User: The residue that stands out on this site is an arginine in a loop of the target, a positive charge right next to a tyrosine and a valine. The target is a flavodoxin domain-containing protein from Actinomycetota, and the binder is an 81-residue minibinder. Here are the two chains I'm starting from.
Target sequence: MRVLVTVASRHGATQEIGAEIAQVLRDAGHVVDETAPDDVDAVREYDAIVLGSAVYVGRLAASLRDLVDRQAGQIRQRPSWLFWSGPIGDPPVPATVPDDVTTVASRTGSADPRAFAGRLDRTDLNLSERALVALTRAEPGDYRDLDDVRAWAATIVRELAAVRPHQQPRR
Starting binder: SYSPLIEDIMEELKNNRKYIRDMMKELGVSKREFAEALVDAAKEQFSEEDFGGYSAEELIDIFVEELEENEAELEAAEAAQ

A model of the two together, with the target as the first chain:
Amino acid sequence: MRVLVTVASRHGATQEIGAEIAQVLRDAGHVVDETAPDDVDAVREYDAIVLGSAVYVGRLAASLRDLVDRQAGQIRQRPSWLFWSGPIGDPPVPATVPDDVTTVASRTGSADPRAFAGRLDRTDLNLSERALVALTRAEPGDYRDLDDVRAWAATIVRELAAVRPHQQPRR
Amino acid sequence: SYSPLIEDIMEELKNNRKYIRDMMKELGVSKREFAEALVDAAKEQFSEEDFGGYSAEELIDIFVEELEENEAELEAAEAAQ
């Protein structure tokens, strides 16, 4: 199948999660396009879509929300998955799903949106990036669980294998 | 009052006020330099609609005032110890 992986990220952690998902899908034989939300022209070319975004101040990136605003109807006509990330780890770990995540999941038909912990190393950040990250309550560190990311991508592979190759909603 | 996003940012500036003060001191940046950097990053992450139509200069002024208030609150709390 041809799969879009579209991740809104200014920093490496969320993009790395998207790249890991894309690699698992490619290893399973899928053709995967990794394209930033603002560079997505049309989604109807894809058999499935993975949406991802960093979350700051309880909100998904505007570029992802704008893509959904433009194309929710088309995204809804095919299987889609949503993940979000921030420097989440033990402790603190946010207990609640941001409202934006719930809204985007509903509009796109993305079942069971997933949160993944990220990595925070302030030495890699310029002043603007440090200022935005300073609004989080997370401590510096690497909280990533790439095994968890790969396991989730494997469930996507299994669900895609259950879809018949010629069963594609169009128009 | 301000947009919901501006209010949430101001709340996070307050919640993290000690960390932000220490970071600005370590980096040698003023409150205005920090606010400018924050607005620059926030405009890349969020839309103009998210900010309720406030200009970059207005946002910078709002966040500088919050940083000043947060520092005064922090100093008062430390003096009471």
The arginine is Arg59. What meets it, and how far can I trust the answer?

Reply: In the starting model, the binder's Asp8 forms a salt bridge with it, while the binder's Leu5 and Phe46 pack against it. Everything here, structures and outcomes alike, is a structural model's prediction: plausible, but not verified by experiment. The starting design is the first current lead, and each mutant is compared with whichever design leads at that point.

User: Take Glu44Arg first. Glu44 is on the binder's helix 2 and has no steady contact with the target. What does reversing its charge do?

Reply: The mutant is more likely to bind, by the model, so Glu44Arg is carried forward as the current lead. Arg44 makes no steady contact either, and its nearest notable neighbor, the target's Arg10, carries the same charge. The contacts don't explain the gain.

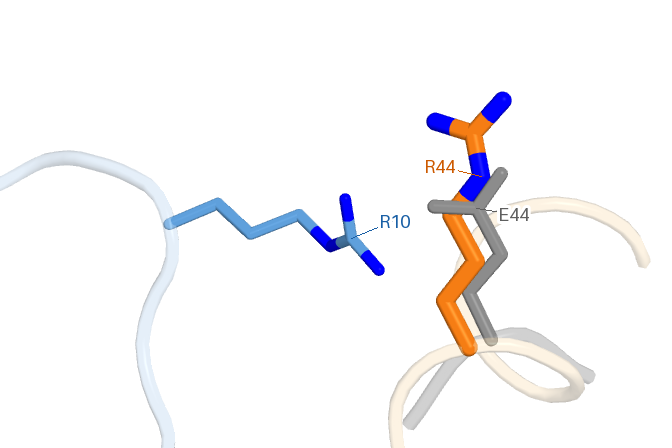
Glu44Arg on the binder, with the old side chain in gray, the new one in orange and the target's Arg10 in blue. Here and below, any dashes link polar atoms that lie close in one sampled model; a bond that most other predictions lack is treated as absent in the text.

User: Next door is Gln45. Its side chain packs on the target's Tyr56 and Ala61, and its backbone hydrogen-bonds with the backbone of Ala62. What about Gln45Thr?

Reply: It ranks far worse, and the current lead stays. The model finds no placement it can settle on, so there are no new contacts to read. One likely factor is size: threonine is shorter than glutamine and offers less to cover Tyr56 and Ala61.

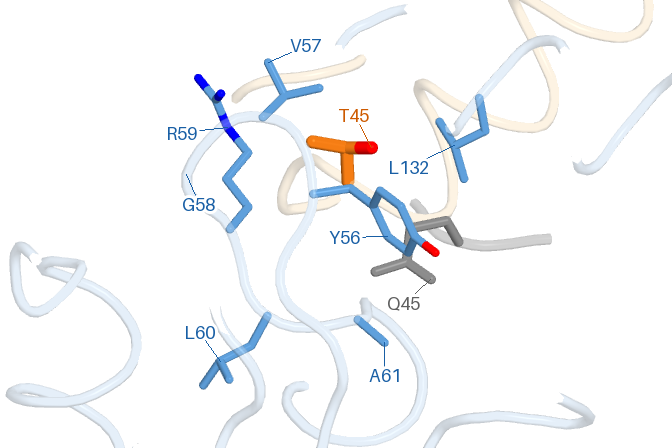
Gln45Thr laid onto the earlier design's pose, near the target's Tyr56, Arg59, Ala61 and Leu132.

User: Further up helix 2, Phe34 packs on the target's Ala131. Does a larger aromatic work there, as in Phe34Trp?

Reply: By the model, this mutant is much less likely to bind, so it is dropped. Again no reliable pose emerges, and without one the contacts can't say why.

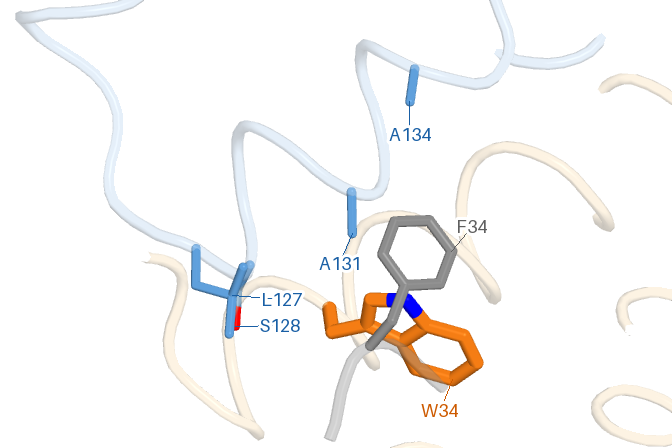
Phe34Trp laid onto the earlier design's pose, near the target's Leu127, Ser128, Ala131 and Ala134.

User: On helix 1, Tyr19 hydrogen-bonds to the target's Arg122 and packs on both Arg122 and Ala134. Would an acid facing that arginine do as well? The mutation is Tyr19Asp.

Reply: The mutant ranks worse, though not drastically, and the lead is unchanged. Asp19 makes no steady contact with the target, while the binder's Met23 and Phe34 move in on Ala134. Aspartate probably falls short because it lacks tyrosine's aromatic surface, and its charge doesn't make up for that here.

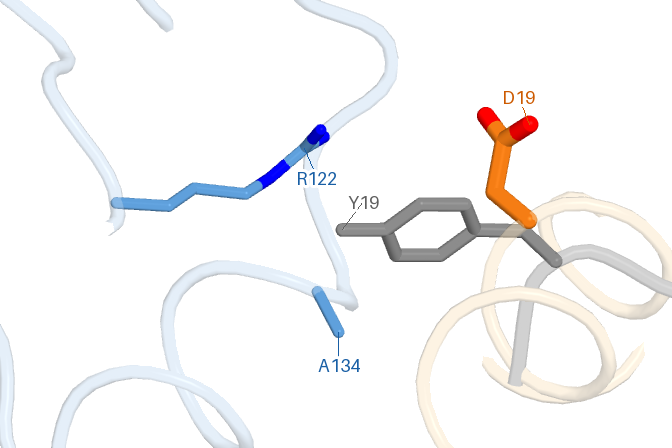
Tyr19Asp on the binder's helix 1, with the target's Arg122 and Ala134.

User: Now a small residue. Ala37, on helix 2, packs on the target's Leu127 and Ser128, and its backbone hydrogen-bonds to Ser128. What happens with Ala37His?

Reply: Binding becomes much less likely, by the model, and the mutation is not kept. His37 still packs on Leu127 and Ser128 and still has a hydrogen bond to Ser128, though no longer through its backbone. The binder's Asn16 also picks up packing on the target's Arg137. With so much contact retained, the likeliest problem is bulk: histidine is far larger than alanine.

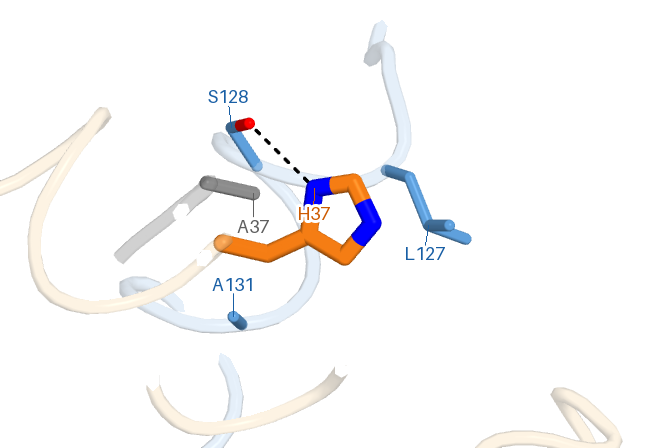
Ala37His on the binder's helix 2, with the target's Leu127, Ser128 and Ala131.

User: Near the end of helix 1, Leu27 packs on the target's Arg130. What does Leu27Asp do?

Reply: It ranks better and becomes the current lead, now carrying both Glu44Arg and Leu27Asp. Asp27 forms salt bridges with the target's Arg122 and Arg130, and the binder's Phe34 now reaches Ala134 as well as Ala131. The likely reason is charge: an acid suits a spot between two arginines better than a greasy side chain does.

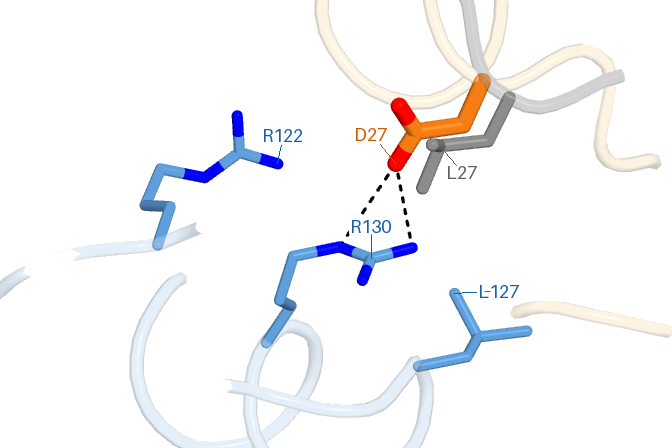
Leu27Asp on the binder's helix 1, with the target's Arg122, Leu127 and Arg130.

User: Since the lead has changed, what does Phe34Trp do in this new background, where Phe34 packs on both Ala131 and Ala134?

Reply: This time it ranks about level with the current lead, so the lead stays as it is. Trp34 packs on Ala131 but not on Ala134, and the binder's Val29 loses its packing on the target's Leu127. The same mutation fared far worse before Leu27Asp, so its effect seems to depend on the background. Here, a different aromatic ring appears to be an adequate substitute.

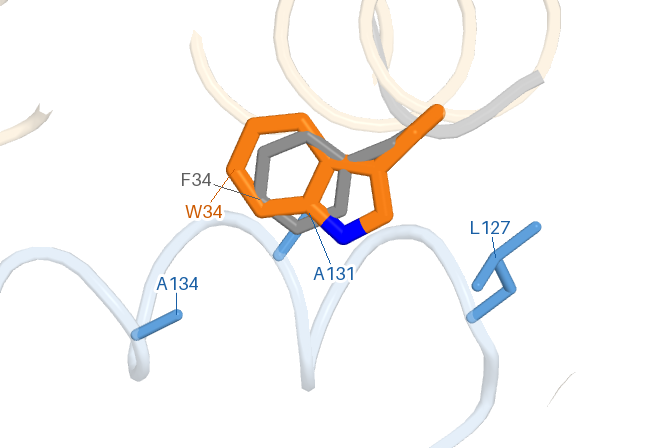
Phe34Trp in the background with Asp27, with the target's Leu127, Ala131 and Ala134.

User: Back toward the arginine we began with. Phe46, in a loop of the binder, packs on the target's Tyr56, Val57 and Arg59. How does Phe46Leu compare?

Reply: The model puts it far behind the lead, and it is set aside. Leu46 has only loose contact with Tyr56, Arg59, Leu60, Ala62 and Arg65, and the neighboring Gln45 swaps its packing on Ala61 for packing on Leu132. Leucine is smaller and has no aromatic ring, which probably leaves this patch poorly covered.

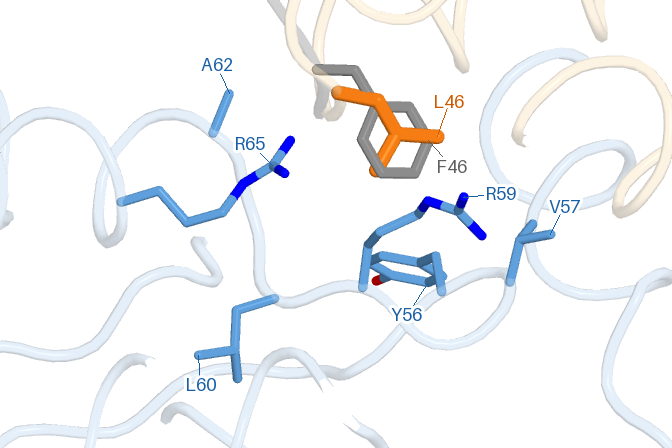
Phe46Leu in the binder's loop, with the target's Tyr56, Val57, Arg59 and Arg65 among the residues drawn.

User: Asp40, on helix 2, hydrogen-bonds to the target's Ser128. What if the acid gets one carbon longer, as in Asp40Glu?

Reply: There is essentially no change in rank, and the current lead is kept. Glu40 holds the hydrogen bond to Ser128. Elsewhere, the binder's Glu12 gains a salt bridge with the target's Arg137, while Phe34 loses its packing on Ala134. The two acids share the same charge and similar chemistry, which fits the even result.

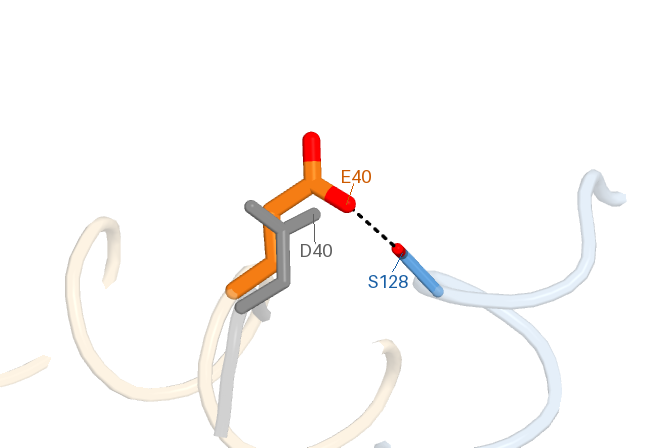
Asp40Glu on the binder's helix 2, with the target's Ser128.

User: Leu38 packs on three target residues, Ala131, Leu132 and Leu135. Is a slightly shorter greasy side chain enough? The mutation is Leu38Val.

Reply: The predicted cost is large: the mutant ranks far worse and goes no further. Val38 makes only slight contact with Ala131 and Leu135. The side chain of Asn16 gains a hydrogen bond to the backbone of the target's Ala134, but Ala37 loses its backbone hydrogen bond to Ser128. Valine is probably too short to fill the space leucine occupies.

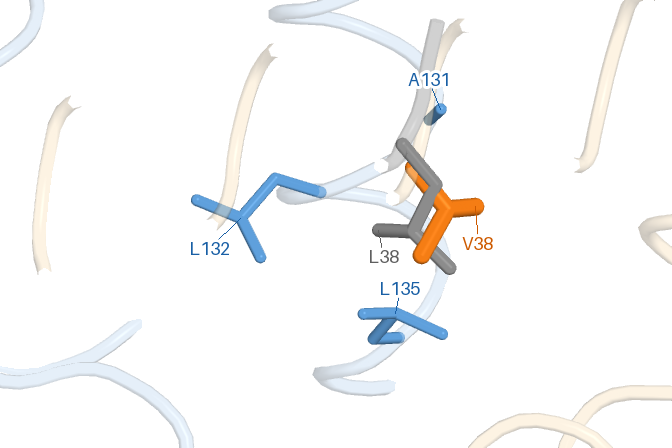
Leu38Val on the binder's helix 2, with the target's Ala131, Leu132 and Leu135.

User: Then the salt bridge itself. Asp8, on helix 1, pairs with the target's Arg59. What does Asp8Met do?

Reply: It is much less likely to bind, by the model, and the lead holds. Met8 packs on the target's Val57 instead. The binder's Asp50 forms a salt bridge with Arg59, but Leu5 no longer packs there. Methionine has no charge to offer Arg59, and Asp50's new pairing doesn't appear to make good the loss.

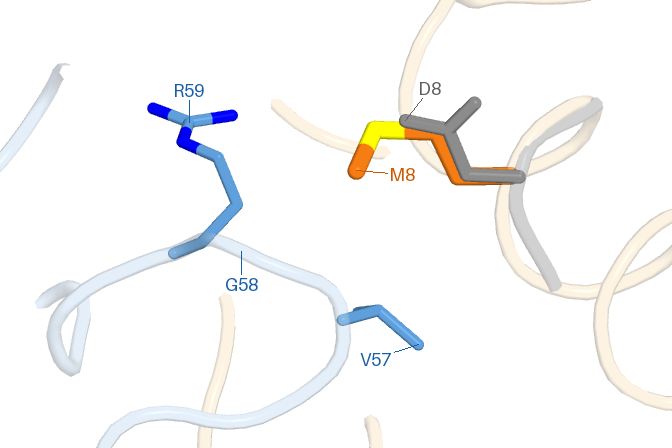
Asp8Met on the binder's helix 1, with the target's Val57, Gly58 and Arg59.

User: Gln45 again, with the same contacts to Tyr56, Ala61 and Ala62 as before. The target's Arg10 is close by, so what about Gln45Asp?

Reply: It ranks far below the current lead and is not adopted. Asp45 does form a salt bridge with Arg10 and packs on it, and the backbone hydrogen bond with Ala62 survives. The binder's Arg44 also packs on Arg10. However, the packing on Tyr56 and Ala61 is gone, and Phe46 lets go of Val57. Aspartate is shorter than glutamine as well as charged, so the new salt bridge likely costs more cover than it repays.

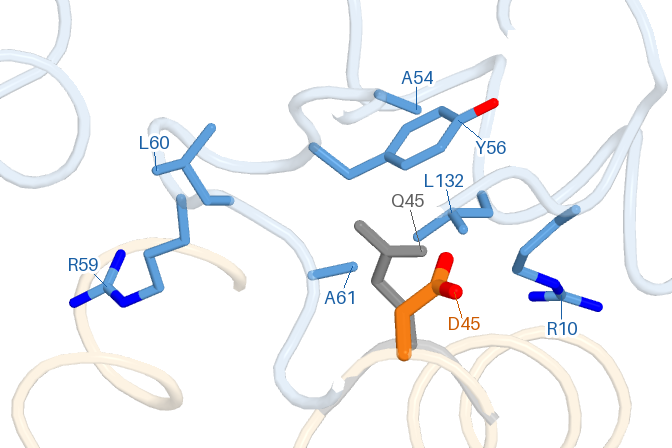
Gln45Asp on the binder's helix 2, with the target's Arg10, Tyr56, Ala61 and Leu132 among the residues drawn.

User: Ile20, on helix 1, only grazes the target's Ala134. Does Ile20Lys have room to help?

Reply: By the model, binding is much less likely, and the lead is unchanged. Lys20's side chain gains a hydrogen bond to the backbone of Ala134, yet Tyr19 loses its packing on Ala134 and Phe46 loses Val57. Putting a charge in place of a greasy side chain may be what hurts, but the contacts alone don't account for so large a drop.

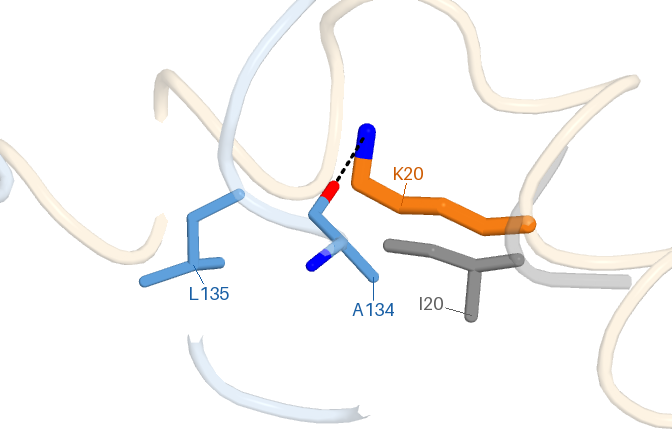
Ile20Lys on the binder's helix 1, with the target's Ala134 and Leu135.

User: Phe34 still packs on Ala131 and Ala134 in the lead. What does adding a hydroxyl do, as in Phe34Tyr?

Reply: It ranks about the same, so the lead stays put. Tyr34 keeps Ala131 but not Ala134, and Phe46 loses its packing on Val57. Tyrosine preserves the aromatic ring, which is probably why little changes.

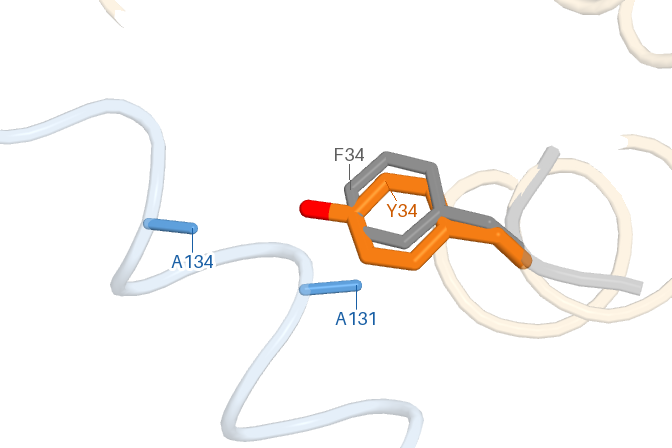
Phe34Tyr on the binder's helix 2, with the target's Ala131 and Ala134.

User: Beside it, Glu33 makes only light contact with the target's Leu127. What about Glu33Trp?

Reply: The mutant ranks far worse and is left out. Trp33 has no steady contact with the target. A large greasy side chain with nothing to pack on may be a liability, but the contacts don't explain the size of the drop.

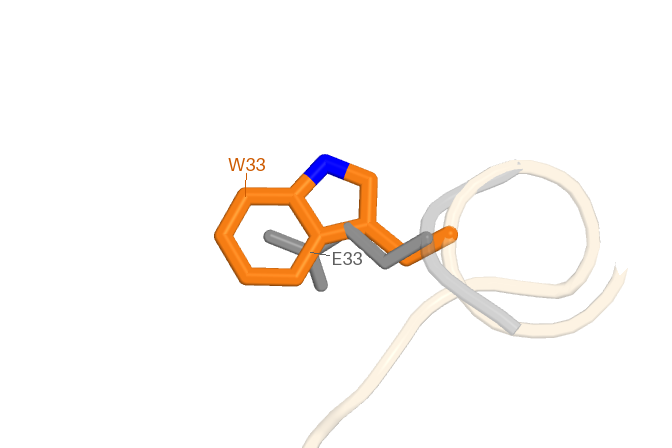
Glu33Trp on the binder's helix 2, with no target residue close enough to be drawn.

User: So which design comes out on top, and what does it look like?

Reply: The best is the starting design plus Glu44Arg and Leu27Asp, and it ranks far better than the start.
Final binder: SYSPLIEDIMEELKNNRKYIRDMMKEDGVSKREFAEALVDAAKRQFSEEDFGGYSAEELIDIFVEELEENEAELEAAEAAQ

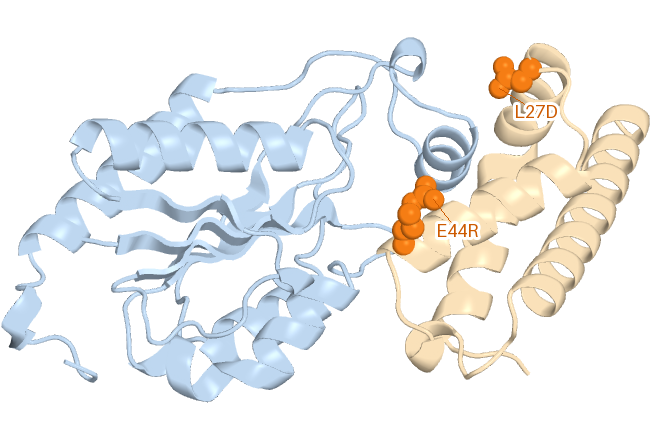
The whole final complex, with the target in pale blue, the binder in pale orange and the side chains that differ from the start as orange spheres.

User: What does this target want from a binder, then?

Reply: The predictions favor matching two kinds of surface. Around the target's Arg59, they favor an acid at binder position 8 and a large aromatic at 46; methionine and leucine, respectively, fare far worse. Around Arg122 and Arg130, they favor aspartate at 27. That isn't a license to put acids beside every arginine, since position 19 does better with tyrosine than aspartate, and the salt bridge to Arg10 doesn't rescue Gln45Asp.

The helical surface around Ala131, Leu132 and Leu135 calls for close greasy packing. Leucine suits position 38 and valine is too little, while alanine suits 37 and histidine is predicted to be costly. Position 34 accepts phenylalanine, tyrosine or tryptophan in the final background, though tryptophan fares badly without Asp27. At 40, either acid keeps the link to Ser128.

Glutamine is the best choice tried at 45, where both shorter replacements fail. Lysine at 20 and tryptophan at 33 are best avoided, even though the contacts don't fully say why. Arginine at 44 is favored over glutamate, also without a clear contact to explain it. Leu5, Ile9 and Leu13 also pack on the target in the model, but no mutation tests them, so their importance remains an open question.